User: My target is the damage-inducible protein DinB from Alicyclobacillus: MERSTYDWVRQSRSVLLDFCAELKPEDLTRQLGGFGWSSVRNTLIHMAECYSAWLGSFLLDRTKNPFMTNDELGLIDLDGVRRQFEVVDDLVNDFFNEFGSGMTQPITRTIPWRESEVLTASPRQLFMHSITHEFHHKGQVVSMMRQMGYVPPDTDLLRTN

My starting design is an 88-residue minibinder: SEEFDEMASIAKQVVQAMYQYSPPEAREYFIKMYEAVENGDLDEVVRLLDEFEEEFGENIDEVFGENAMIYYSEMEVFKTLVFMMMQQ

Computed backbone of the complex, before any changes:
């Protein structure tokens, strides 16, 4: 797992966020049934918070509470989403600096935001989980946009569309 | 490599999920994708993805119905994993 993998992830994210800038403001926060995080805005923040949790909290030990409160989330617009992903970019850089030579070495500890739950995982496993989590929810954002009548651009780099 | 094998394992799980929620007319593609990943034949995976898109790509919401969200989320993960595996 190399730094260049994250450059690809950022490129894909940038295309999605640029399209999100074209949504009507009310559609960014519109509550849609059948989605676990309700809206495009909430889903985008959840995508960022996965990195904050596993990289920032579990691996780098920078906080015991990596998640926004509902009140904080309610204040977030698209610029706020972009700023949250800039924080994630810094966490990913620090992750590679700290764990780049030990990517396969398992770490066992309590999960800081979960009472008494212990996890054993390698830095590579947690980074891969964070990436697959992001792309899983990217697909949900695409589905939300289609339900609202938008036609999002093809954002995958495989170019199968 | 160990990293390639980890990605392939996840990719197969994702394809199984898509198979489970797919209509009958799409299932053969996911069976073939699973087999291609298992064989490490990423060129075949890409070929199958292109054929799938040509046949179903404009009609995903109609073809998958209430399961369209599962398709969009799982297919994004699958394509991402295939791309990363091809970079190995």

How does it sit on the target?

Model: Mainly through helix 5, whose residues from Met69 to Met84 run from target Phe35 and Arg146, past Phe135 and His136, to Trp8 and Leu158. Binder helix 1 adds salt bridges to target Arg124. Every structure and binding outcome here is computed, and none of these binders has been made or tested.

User: If the binder carried aspartate in place of Ile10 and tryptophan in place of Glu76, would binding get stronger?

Model: Ile10 grazes target Met128, while Glu76 lies against target Gly139 and forms a salt bridge with Lys138. No, predicted binding is far weaker, with no reliable placement on the target. Trading a salt bridge for bulk could be responsible, as could putting a charge at a hydrophobic position. The starting design remains the template, our best so far.

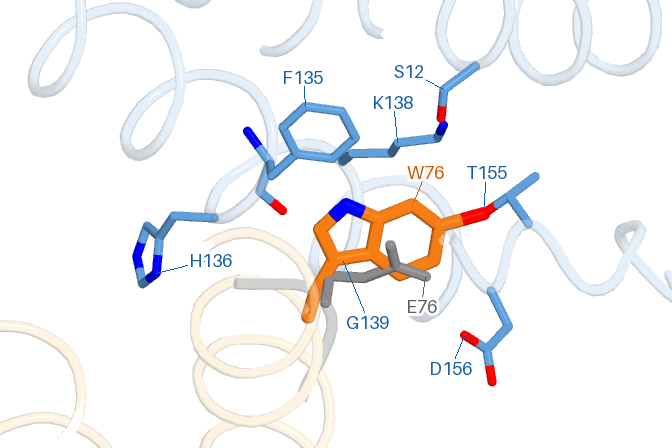
Tryptophan in place of Glu76 near target Phe135, Lys138 and Gly139, with the old side chain gray, the new one orange and target residues blue. The close-ups each come from a single predicted structure, whose polar contacts are dashed; the text goes by what most predictions agree on, which may be fewer bonds.

User: What's the verdict on methionine in place of Glu74 and glutamate in place of Phe83?

Model: Glu74 brushes target His136, and Phe83 nestles against target Trp8, Leu157 and Leu158. Unfavorable: predicted binding is much weaker, and no dependable complex emerges. A carboxylate probably suits that greasy patch poorly, though neither replacement is isolated.

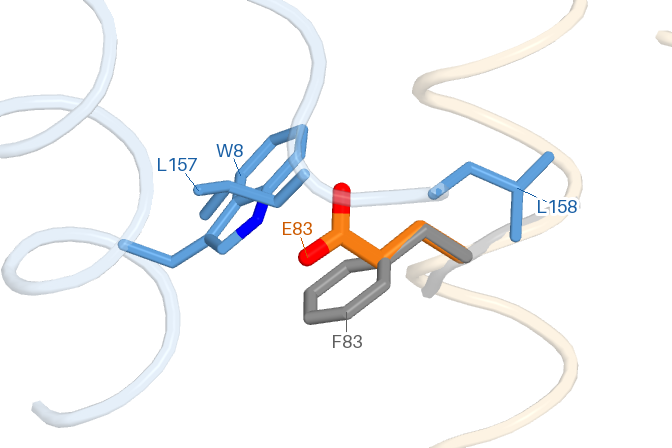
Glutamate in place of Phe83, overlaid on the template's pose, beside target Trp8, Leu157 and Leu158.

User: Does the mutant with arginine in place of Tyr72 and asparagine in place of Phe83 gain or lose affinity?

Model: Tyr72 covers target Gly139, Val142 and Ser143 and hydrogen-bonds to Arg146, while Phe83 occupies the Trp8 patch. It loses a great deal of predicted affinity, and its position is uncertain. Arginine may repel target Arg146, and asparagine offers little nonpolar surface.

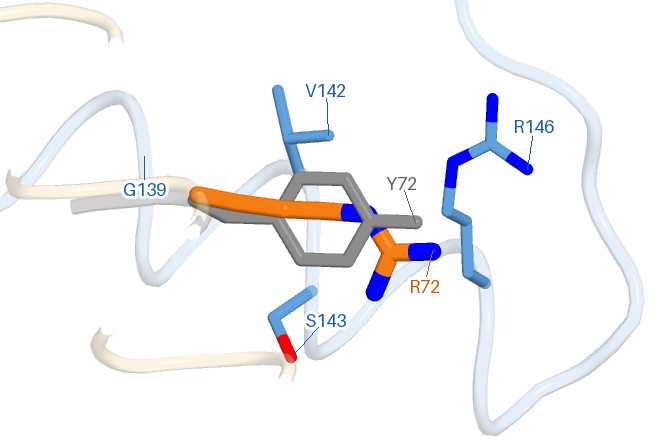
Arginine in place of Tyr72, overlaid on the template's pose, near target Val142, Ser143 and Arg146.

User: Would you keep or drop histidine in place of Tyr21 with phenylalanine in place of Met84?

Model: Tyr21, in helix 1, has no lasting target contact, and Met84 touches target Thr5 and Met128. Keep it; predicted binding improves, making this the template. His21 also stays off the interface. Phe84 meets target Thr5 and Trp8, and binder Phe83 picks up target Asn161. Aromatic packing against Trp8 is the likeliest reason, although His21 could contribute indirectly.

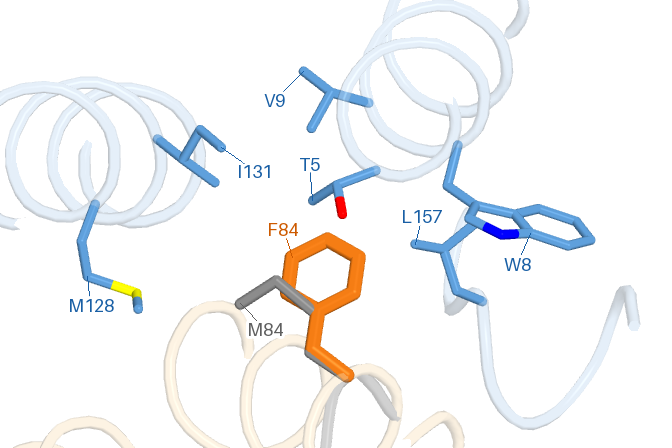
Phenylalanine in place of Met84, among target Thr5, Trp8, Met128 and Ile131.

User: Tell me whether alanine in place of Ser73 and serine in place of Glu76 affect binding.

Model: Ser73 rests on target His136, and Glu76 now lies against target Phe135 while pairing with Lys138. They seem to: modelled binding improves, and this mutant becomes the template. Ala73 still touches His136, while Ser76 exchanges the salt bridge for a hydrogen bond to the Phe135 backbone.

Binder Asp50 and Glu53 now reach target Thr160, and Phe84 reaches target Ile131, though Met69 leaves target Ser143 and Phe83 leaves target Asn161. Smaller side chains may let helix 5 settle closer.

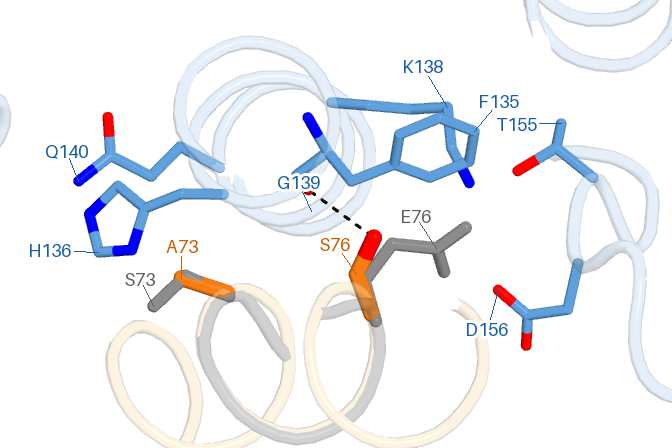
Serine in place of Glu76 and alanine in place of Ser73, facing target Phe135, His136 and Lys138.

User: Would binding get stronger with arginine in place of Ala73 and aspartate in place of Phe83?

Model: Ala73 sits against target His136, and Phe83 against target Trp8, Leu157 and Leu158. No, it is predicted to weaken sharply, without a convincing bound arrangement. Arginine may crowd the helix, and aspartate would bring charge into a hydrophobic patch.

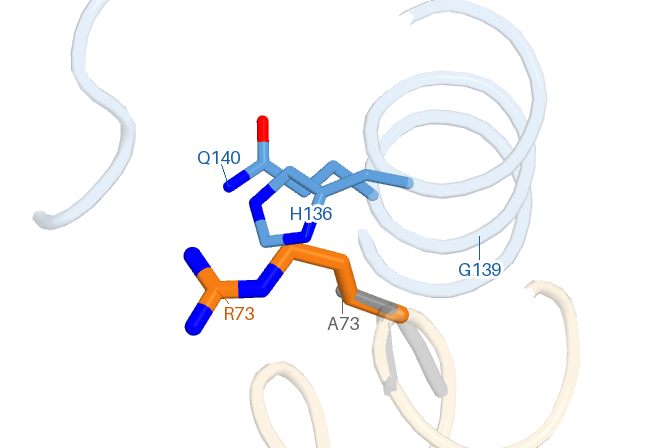
Arginine in place of Ala73, overlaid on the template's pose, near target His136, Gly139 and Gln140.

User: What's the verdict on glutamate in place of Ser76 and tryptophan in place of Phe83?

Model: Ser76 bonds to the backbone of target Phe135, and Phe83 covers the target's Trp8 patch. Unfavorable: computed binding is far weaker. Trp83 keeps the same partners and Glu76 regains its salt bridge to target Lys138, but the binder lets go of target Thr160, and Phe84 loses target Leu157. Added bulk at either position may shift the binder enough to outweigh the salt bridge.

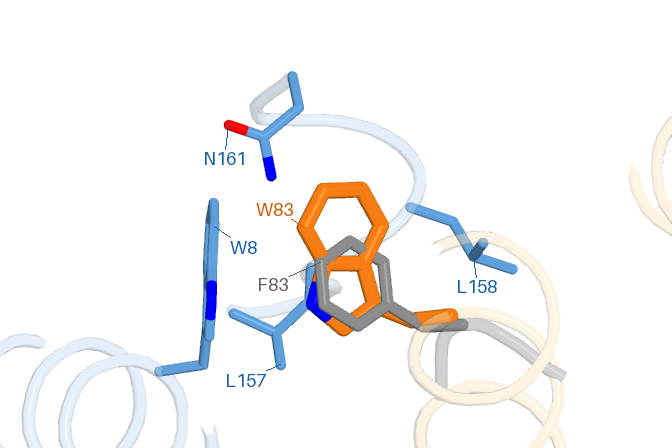
Tryptophan in place of Phe83, beside target Trp8, Leu157 and Leu158.

User: Is affinity gained or lost with glutamate in place of Tyr72 and serine in place of Ala73?

Model: Tyr72 spans target Gly139, Val142, Ser143 and Arg146, and Ala73 touches target His136. Predicted affinity is lost. Glu72 forms a salt bridge with Arg146 but gives up Val142. Ser73 adds a hydrogen bond to the His136 backbone, while Glu53 loses its bond to target Thr160. The new polar contacts may not repay the missing ring.

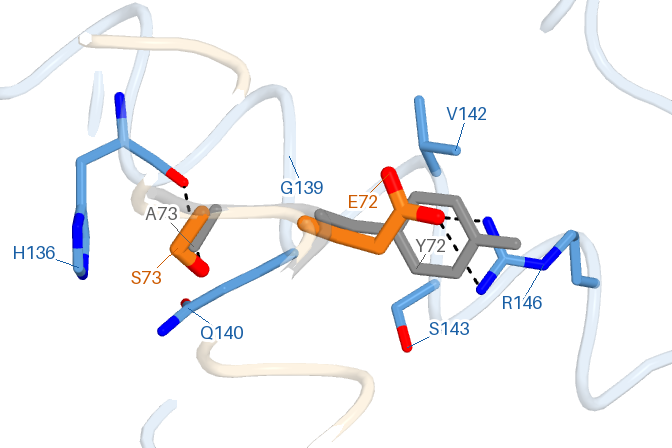
Glutamate in place of Tyr72 and serine in place of Ala73, near target His136, Val142 and Arg146.

User: Would you keep or drop serine in place of Ala73 with glutamine in place of Ser76?

Model: The old residues meet target His136 and the Phe135 backbone, respectively. Drop it; predicted binding suffers. Ser73 stays on His136, and Gln76 hydrogen-bonds to target Lys138 instead of the backbone. The binder loses its hold on target Thr160, and Phe84 leaves target Trp8. Again, a longer side chain at 76 may prop the helix away.

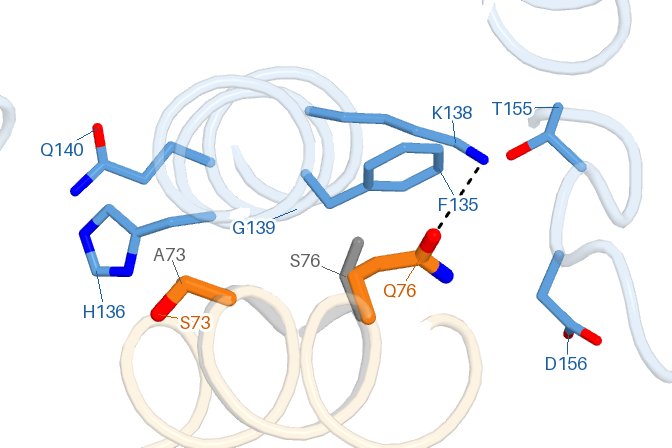
Glutamine in place of Ser76 and serine in place of Ala73, facing target Phe135, His136 and Lys138.

User: Tell me whether lysine in place of Glu74 and alanine in place of Met86 affect binding.

Model: Glu74 only skims target His136, as Met86 does target Leu158. They don't appear to in the predictions, so the template stays. Lys74 leans on His136, Ala86 has no steady partner, and small gains and losses occur elsewhere. Both positions look peripheral.

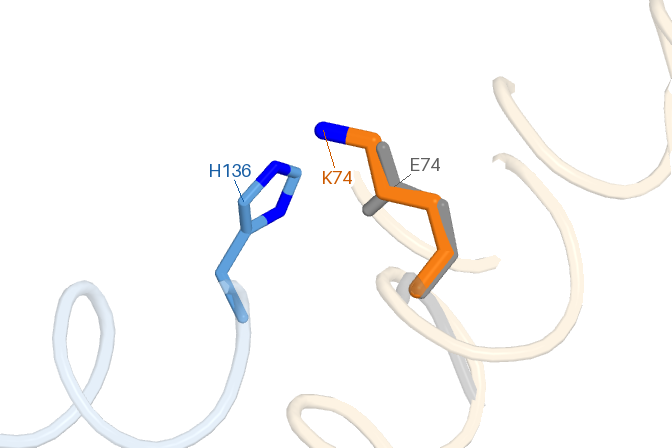
Lysine in place of Glu74, next to target His136.

User: If the binder carried phenylalanine in place of Tyr72 and leucine in place of Val77, would binding get stronger?

Model: Tyr72 hydrogen-bonds to target Arg146, and Val77 fits among target Thr132, Phe135 and His136. No, it is expected to weaken instead. Phe72 preserves the ring's packing but lacks the hydrogen bond, Leu77 loses Phe135, and Glu53 releases target Thr160. The hydroxyl, valine's compact shape or both may matter.

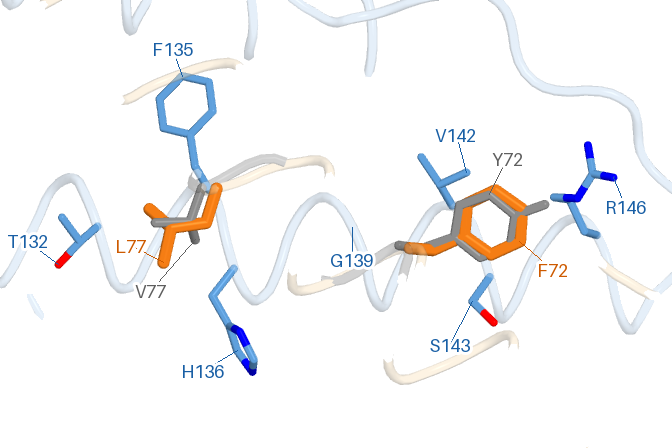
Phenylalanine in place of Tyr72 and leucine in place of Val77, along target Thr132, Phe135, His136 and Arg146.

User: What's the verdict on arginine in place of Glu6 and phenylalanine in place of Met7?

Model: In helix 1, Glu6 forms a salt bridge with target Arg124, and Met7 rests on target Met128. Unfavorable: weaker predicted binding. Phe7 retains Met128, but Arg6 merely grazes target Gln125. Binder Glu3 loses target Met1, and Glu53 its bond to target Thr160. Reversing the charge beside Arg124 plausibly loosens this end.

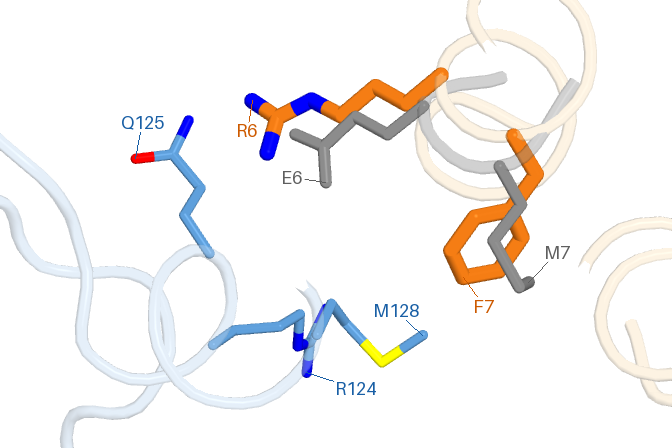
Phenylalanine in place of Met7 and arginine in place of Glu6, near target Arg124, Gln125 and Met128.

User: Does the mutant with tyrosine in place of Ser76 and tryptophan in place of Gln87 gain or lose affinity?

Model: Ser76 holds the backbone of target Phe135, and Gln87, late in helix 5, touches target Trp8. It loses heavily in computed affinity. Trp87 stays on Trp8, while Tyr76 spreads across target Lys138, Gly139, Val142 and Asp156 without the backbone bond. Glu53's bond to target Thr160 also goes. Crowding at 76 would fit the earlier mutants, though Trp87 may share the blame.

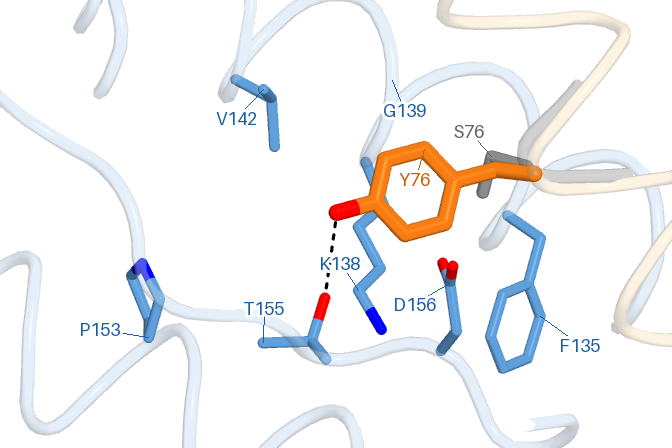
Tyrosine in place of Ser76, among target Phe135, Lys138, Val142 and Asp156.

User: Would you keep or drop alanine in place of Met69 with leucine in place of Glu74?

Model: Met69 lies on Phe35 in a target loop, and Glu74 brushes target His136. Drop it; predicted binding suffers badly. Ala69 still reaches Phe35, and Leu74 has no stable contact. Phe84 loses target Ile131 and Gln87 loses target Trp8, while binder Leu49 gains target Thr160. Alanine may cover Phe35 too thinly, but the contacts don't explain so large a fall.

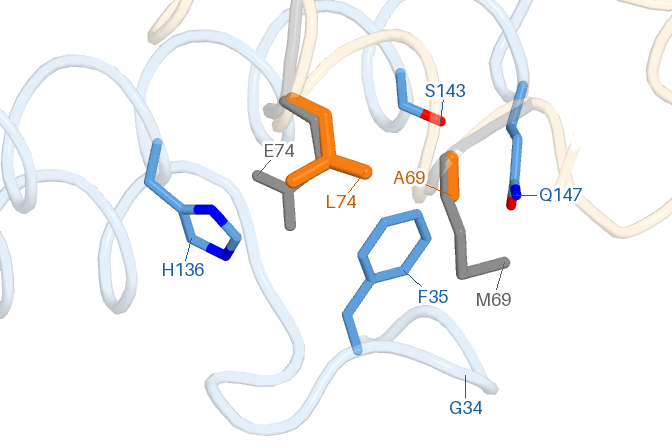
Alanine in place of Met69 and leucine in place of Glu74, with target Phe35, His136 and Ser143.

User: Tell me whether threonine in place of Met69 and tryptophan in place of Phe83 affect binding.

Model: Met69 touches target Phe35, and Phe83 touches target Trp8, Leu157 and Leu158. They don't appear to; predicted binding holds level, and the template stays. Both new residues keep those partners, and Thr69 adds a hydrogen bond to target Ser143. This suggests that Glu76 is the main problem in the earlier Trp83 mutant, unless Thr69 masks a cost here.

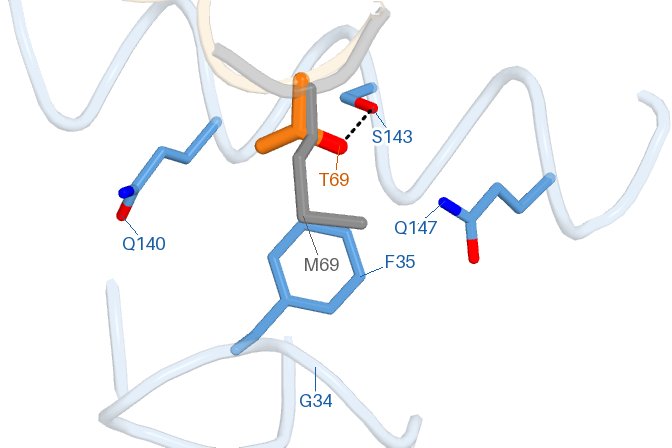
Threonine in place of Met69, near target Phe35, Gln140 and Ser143.

User: Would binding get stronger with serine in place of Asp50 and leucine in place of Glu53?

Model: Both sit in helix 3, where Asp50 touches target Thr160 and Glu53 hydrogen-bonds to it. No, modelled binding stays about the same, so neither is carried forward. Ser50 bonds to the Thr160 backbone, while binder Leu53 and Leu49 rest against that residue. One set of contacts seems to substitute for another.

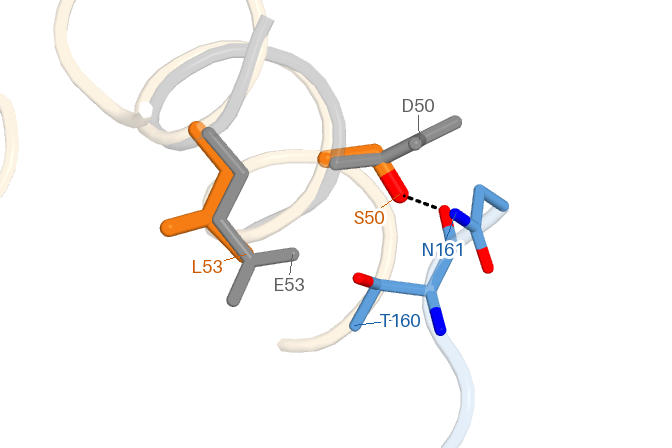
Serine in place of Asp50 and leucine in place of Glu53, beside target Thr160 and Asn161.

User: Which design comes out best overall?

Model: The template with histidine in place of Tyr21, alanine in place of Ser73, serine in place of Glu76 and phenylalanine in place of Met84. It is predicted to bind far better than the start, with a confidently modelled interface.

Its sequence is: SEEFDEMASIAKQVVQAMYQHSPPEAREYFIKMYEAVENGDLDEVVRLLDEFEEEFGENIDEVFGENAMIYYAEMSVFKTLVFFMMQQ

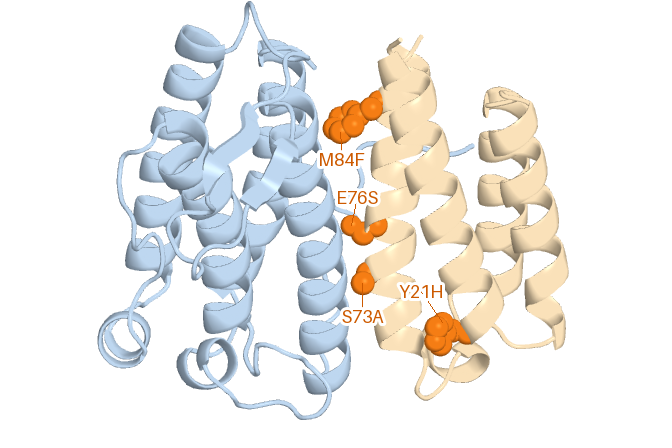
The whole final complex, with the target pale blue, the binder pale orange and side chains that differ from the start as orange spheres.

User: What does this target want from a binder?

Model: The predictions favor a close-fitting helix 5, although the replacements come in pairs, so single-position preferences are inferences. Small residues, Ala73 and Ser76, suit the stretch facing target Phe135 and His136. Aromatic rings at binder positions 83 and 84 suit the hydrophobic patch around target Trp8. Tyr72 supplies both packing and a hydrogen bond at target Arg146, and compact Val77 fits against target Phe135. Methionine, or perhaps threonine, serves at 69.

Around that core, the best model pairs binder Glu2 and Glu6 with target Arg124, Asp61 with target Arg146, and Lys79 with target Asp156. Binder positions 50, 53 and 86 look more forgiving.

The predictions argue against charged or small polar residues at 83, long or bulky ones at 73 and 76, removing the ring at 72, a positive charge at 6, and alanine at 69 combined with leucine at 74. In the middle of this interface, they favor a snug fit over an extra salt bridge.